User: The target is the C-terminal nickel-binding domain-containing protein NikR, a transcription factor.

Target sequence: MNYSSRSDAVRDAIHKFLQEHRWYHMLEHKSHFLLSLLYEEGSKHQVTEVLHRHNRVIHSSSHTHFDGRCADQLVLLGPGADIAALMRELAGVKDVRVCNCIV

Starting nanobody, numbered sequentially: QVQLQESGGGLVQAGGSLRLSCAASGSISSDYDVGWYRQAPGKQRELVAVIDDDSPYYADSVKGRFTISRDNAKNTVYLQMDSLRPEDTAVYYCNALNMSYGTGNYWGQGTQVTVSS

All structures and binding effects here are computed, not measured.

Binder G102, in CDR3, grazes target S61 and S62. Does G102Q reduce predicted affinity?

Reply: No, affinity seems steady. Glutamine only brushes the same serines, so the parent sequence stays.

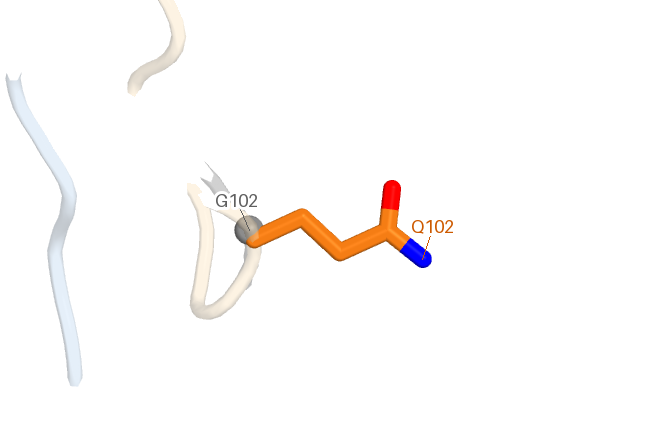
G102Q, with no target residue near enough to draw; close-ups show old side chains gray, new ones orange and target residues blue. Dashes in these pictures mark polar contacts in a single prediction; a bond that most other predictions lack is treated as absent in the text.

User: Binder D33 in CDR1 and L97 in CDR3 both rest against target H52, and D33 hydrogen-bonds to it. Would D33N with L97R hurt the modelled grip?

Reply: Yes, it would weaken it greatly. No reliable pose emerges, and either mutation could be responsible.

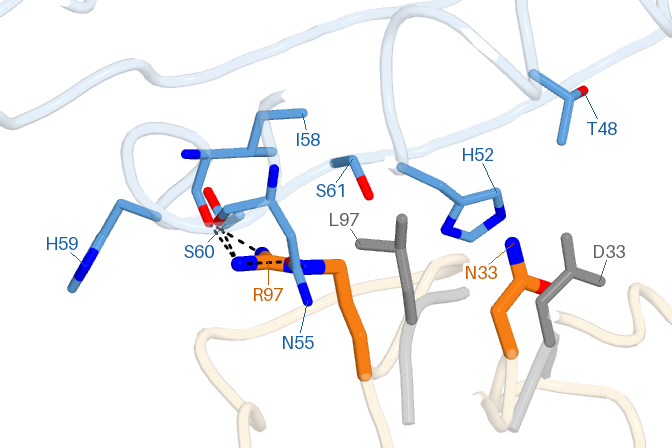
D33N and L97R with target T48, H52, N55 and I58 through S61.

User: Binder G104, in CDR3, skims target S60 and S61. Comment on whether G104I favours predicted binding.

Reply: It strongly disfavours it, leaving no dependable pose. A branched side chain may not fit beside this target strand.

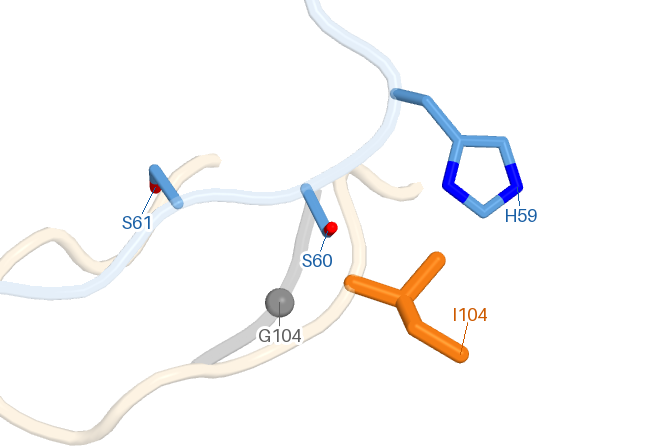
G104I with target H59, S60 and S61.

User: Binder D54, in CDR2, has no stable contact, while G102 grazes target S61 and S62. Does D54L with G102S outperform the parent sequence?

Reply: No, it is predicted to underperform. The pose becomes uncertain, and the two effects cannot be separated.

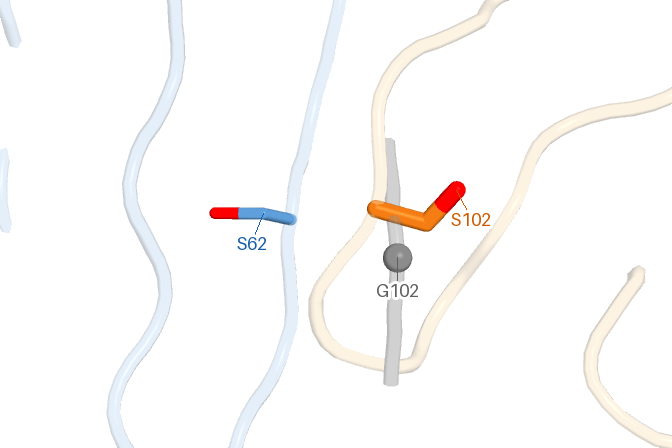
G102S near target S62, with the variant overlaid on the earlier pose.

User: Binder S100, in CDR3, shares a backbone hydrogen bond with target H63. Does S100R favour binding or disfavour it?

Reply: Neither, the predictions suggest. Arginine merely brushes H63, so that bond appears dispensable. The parent sequence stays.

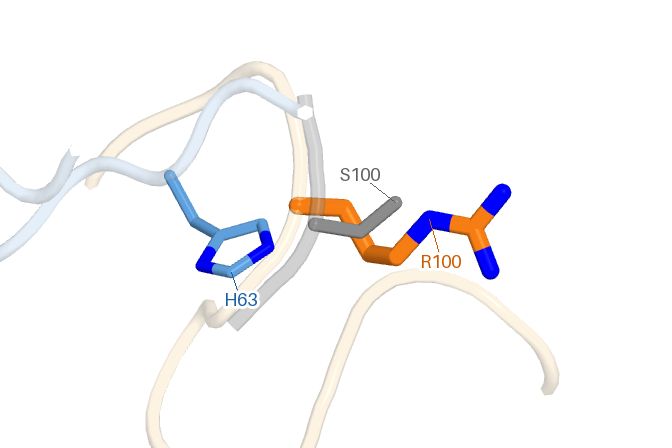
S100R with target H63.

User: Binder Y101, in CDR3, lies against target T64. Does Y101Q reduce binding?

Reply: No, it increases predicted binding and joins the parent sequence. Glutamine only lightly touches target H63, T64 and H65, but other contacts change. Binder N98 and S100 lose their backbone bonds to the strand, while M99 packs against target T48 and bonds through its backbone to K44. Framework Q44 gains a hydrogen bond to target D82. Removing the ring may let CDR3 settle better between helix and strand.

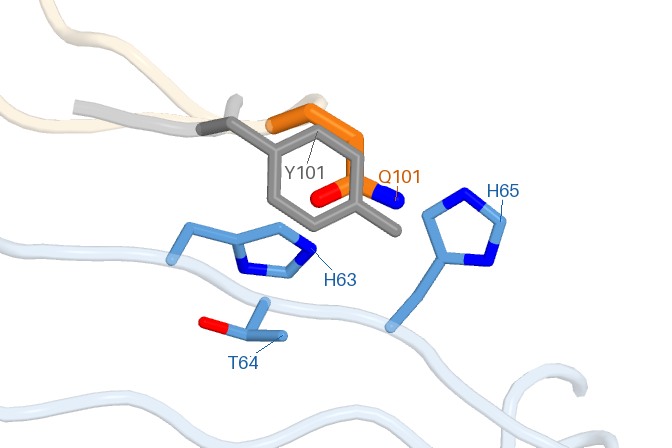
Y101Q with target H63, T64 and H65.

User: Binder G102 now makes a backbone hydrogen bond with target H63. Does G102H reduce affinity?

Reply: Yes, predicted affinity decreases. Histidine finds no lasting contact. Binder S100 and Q101 bond to H63 instead, and M99 leaves target K44, T48 and L51. This loop arrangement may depend on glycine's flexibility.

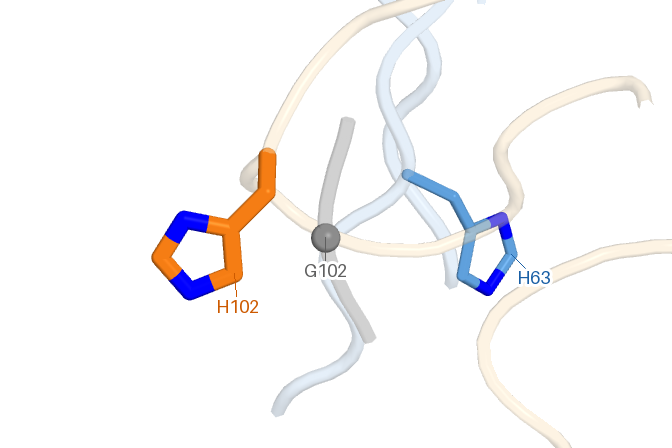
G102H with target H63.

User: Binder D52, in CDR2, has no consistent target contact. Would D52Y hurt the grip?

Reply: No, predicted binding holds steady. Tyrosine lies against target H45, T48 and H52, but the added contact brings no clear gain, and the parent sequence stays.

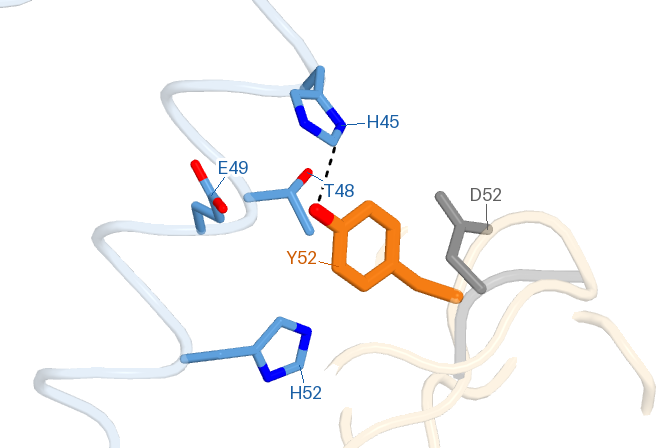
D52Y with target H45, T48, E49 and H52.

User: Binder D33 bonds to and rests on target H52, while S100 grazes target K44, H63 and H65. Comment on whether D33H with S100N favours or disfavours binding.

Reply: It does neither in the model, so the parent sequence stays. Histidine keeps both contacts with H52, and asparagine pairs backbones with H63. The pose shifts: binder Y57 gains target H45 and T48 while M99 loses K44 and T48, perhaps an even trade.

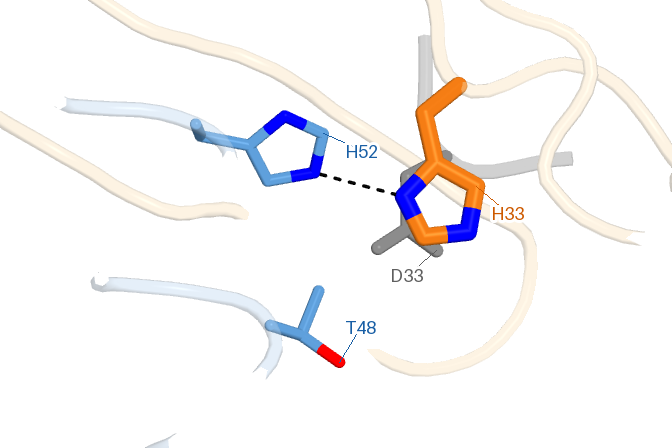
D33H with target T48 and H52.

User: Back at binder G102, with its backbone bond to target H63, does G102A outperform the parent sequence?

Reply: No, it is expected to underperform. Alanine only skims target S60 through S62. Binder M99 takes over the H63 bond and loses target K44 and T48, so even a methyl group seems to rearrange this loop.

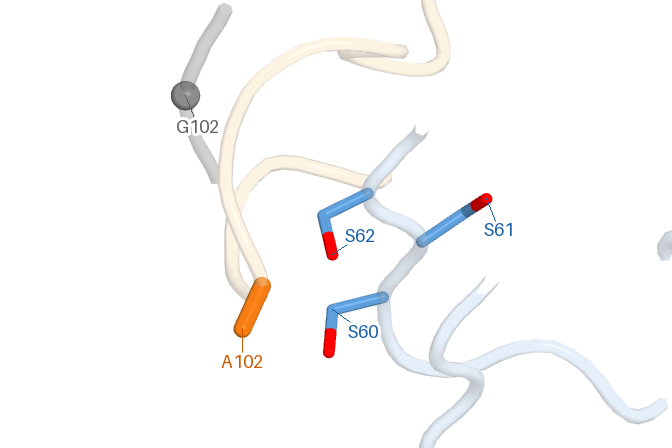
G102A with target S60, S61 and S62, the old binder overlaid on the new pose.

User: Binder Y57, in CDR2, leans on target E49 and hydrogen-bonds to R53. Does Y57Q favour binding or disfavour it?

Reply: Favours it, by prediction, and Q57 is carried forward. Glutamine still packs against E49 and bonds to its backbone in place of R53. A slimmer, flexible amide may fit this helix better than a ring.

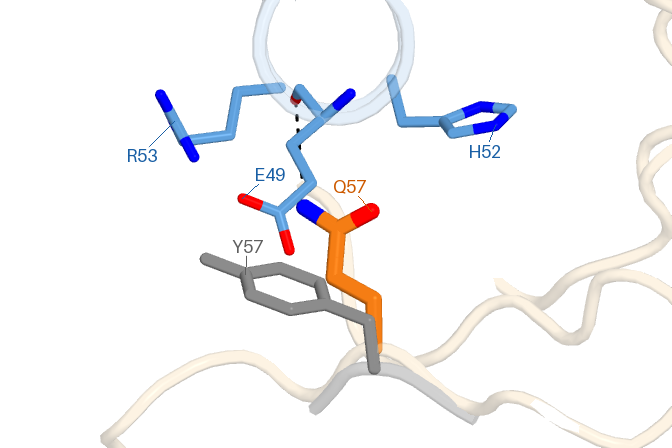
Y57Q with target E49, H52 and R53.

User: Binder D33 holds target H52, and G102 bonds to the backbone of target H63. Does D33S with G102H reduce binding?

Reply: No, predicted binding holds, and the parent sequence stays. Serine keeps a hydrogen bond to H52 without the packing, and histidine grazes target S61 and S62. Binder D52 gains a salt bridge to target K44 and a hydrogen bond to H45, possibly offsetting bonds lost by binder Q44 and M99.

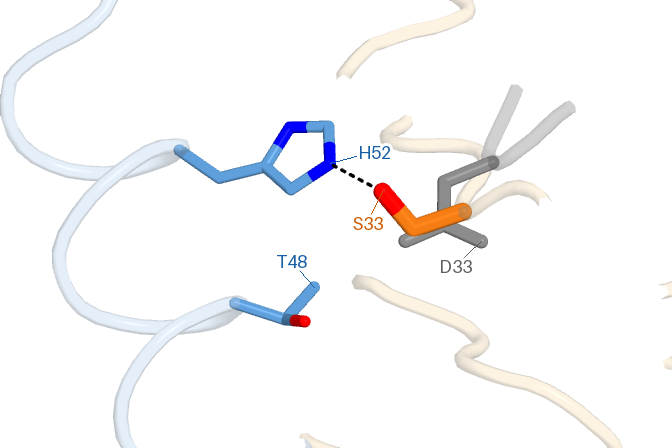
D33S with target T48 and H52.

User: Does D33S alone, again replacing the binder aspartate that packs and bonds with target H52, reduce affinity?

Reply: Yes, predicted affinity falls sharply. Serine still hydrogen-bonds to H52 but no longer packs there. Binder G104 loses its bond to target S61, and Q44 its bond to target D82. The contacts do not explain why serine is tolerated alongside G102H.

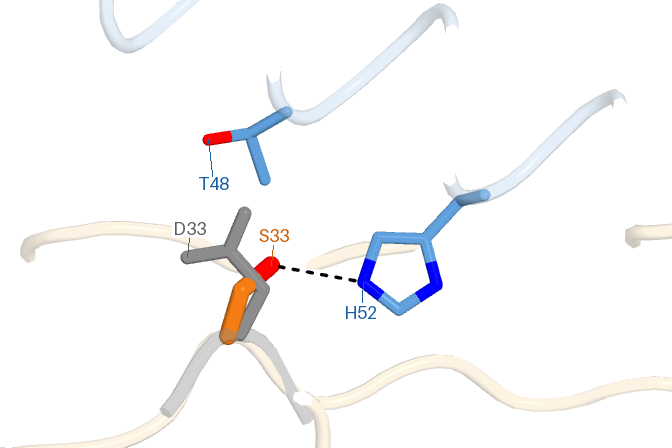
D33S with target T48 and H52, the old binder overlaid on the new pose.

User: Binder N98, in CDR3, lightly touches target S61 and H63. Would N98S hurt the grip?

Reply: No, modelled binding should hold steady, leaving the parent sequence unchanged. Binder S98 and T103 gain hydrogen bonds to S61 while Q101 and G102 lose theirs to target H65 and H63, apparently a balanced exchange.

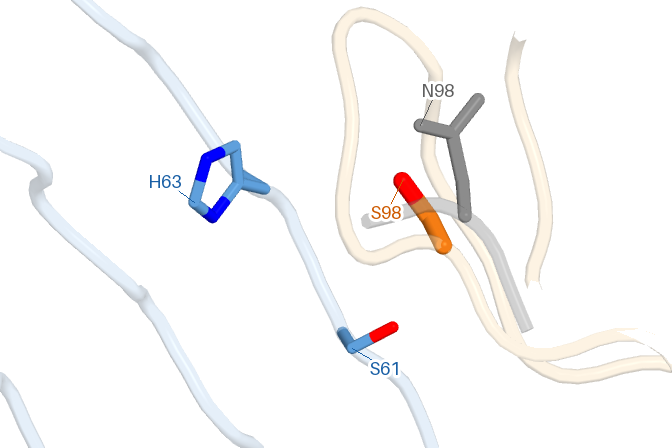
N98S with target S61 and H63.

User: Binder D52 and P56, both in CDR2, lack stable contacts. Comment on whether D52Y with P56T favours or disfavours binding.

Reply: It favours predicted binding, and both mutations are kept. Tyrosine covers target H45, T48, E49 and H52, now hydrogen-bonding to H45 and E49, while threonine just reaches E49. Replacing proline may help the ring settle, but D52Y alone was neutral only in a background lacking Q57, so neither mutation can be singled out.

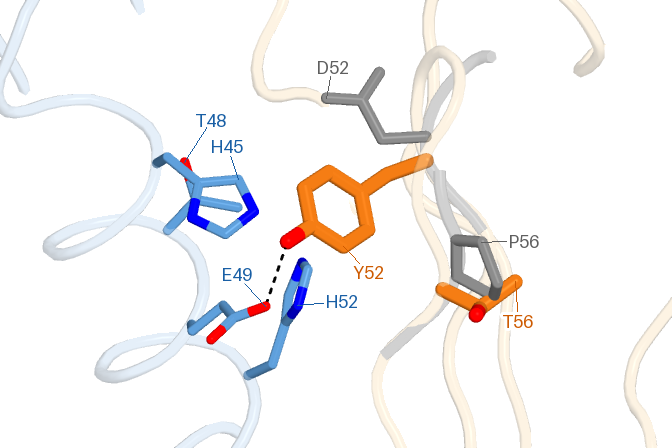
D52Y and P56T with target H45, T48, E49 and H52.

User: Binder G104 now shares a backbone hydrogen bond with target S61. Does G104L outperform the parent sequence?

Reply: No, it underperforms in the model. Leucine rests on target H59, but the S61 bond disappears and binder M99 leaves target K44 and T48. As with isoleucine, bulk probably keeps the backbones apart.

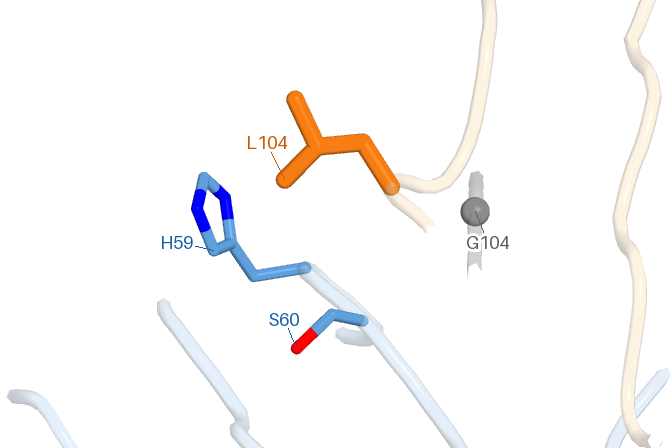
G104L with target H59 and S60, the old binder overlaid on the new pose.

User: Binder D33 still packs and bonds with target H52. Does D33L favour binding or disfavour it?

Reply: Disfavours it heavily in the prediction, with no trustworthy pose. Leucine's side chain cannot hydrogen-bond to the histidine, which probably contributes.

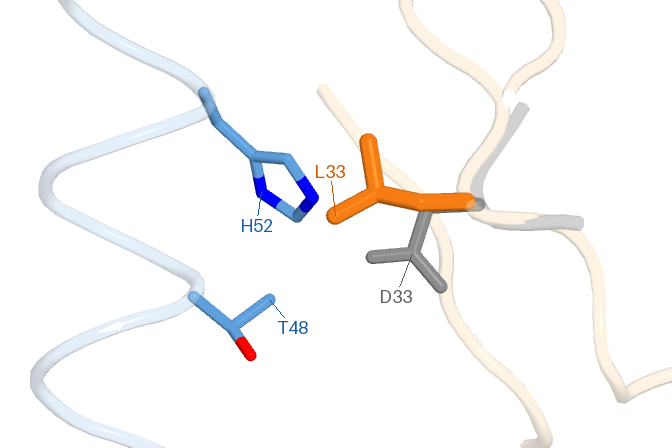
D33L with target T48 and H52, the variant overlaid on the earlier pose.

User: Which design is best overall?

Reply: The one carrying D52Y, P56T, Y57Q and Y101Q. It has a confidently modelled interface and is predicted to bind far better than the start.

Final sequence: QVQLQESGGGLVQAGGSLRLSCAASGSISSDYDVGWYRQAPGKQRELVAVIYDDSTQYADSVKGRFTISRDNAKNTVYLQMDSLRPEDTAVYYCNALNMSQGTGNYWGQGTQVTVSS

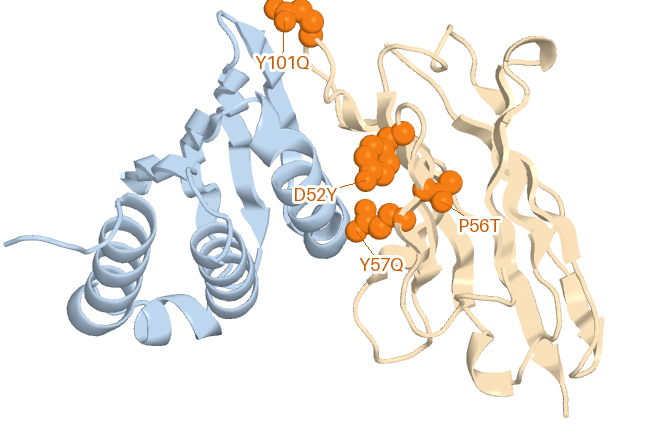
The final complex, target pale blue and binder pale orange, with changed side chains as orange spheres.

User: What does this target want from a binder?

Reply: The predictions favour close, largely polar contact around target H52 and N55. Binder D33, Y37, V50, Y52 and Q57 surround H52, while Y37, N95 and N105 hydrogen-bond to N55 and W107 packs against it. Position 33 seems to need a polar side chain, with aspartate the safest: histidine and serine hold up only alongside another mutation. Along the same helix, the model prefers tyrosine at binder 52 paired with threonine at 56, and glutamine at 57, with M99 providing hydrophobic contact to target T48 and L51.

Against the target's strand, the predictions favour glutamine at binder 101 and glycines at 102 and 104, whose backbones bond to target H63 and S61. Binder positions 98 and 100 look more tolerant. They argue against leucine or a lone serine at 33, bulk at 104, and replacing G102 alone once Q101 is present.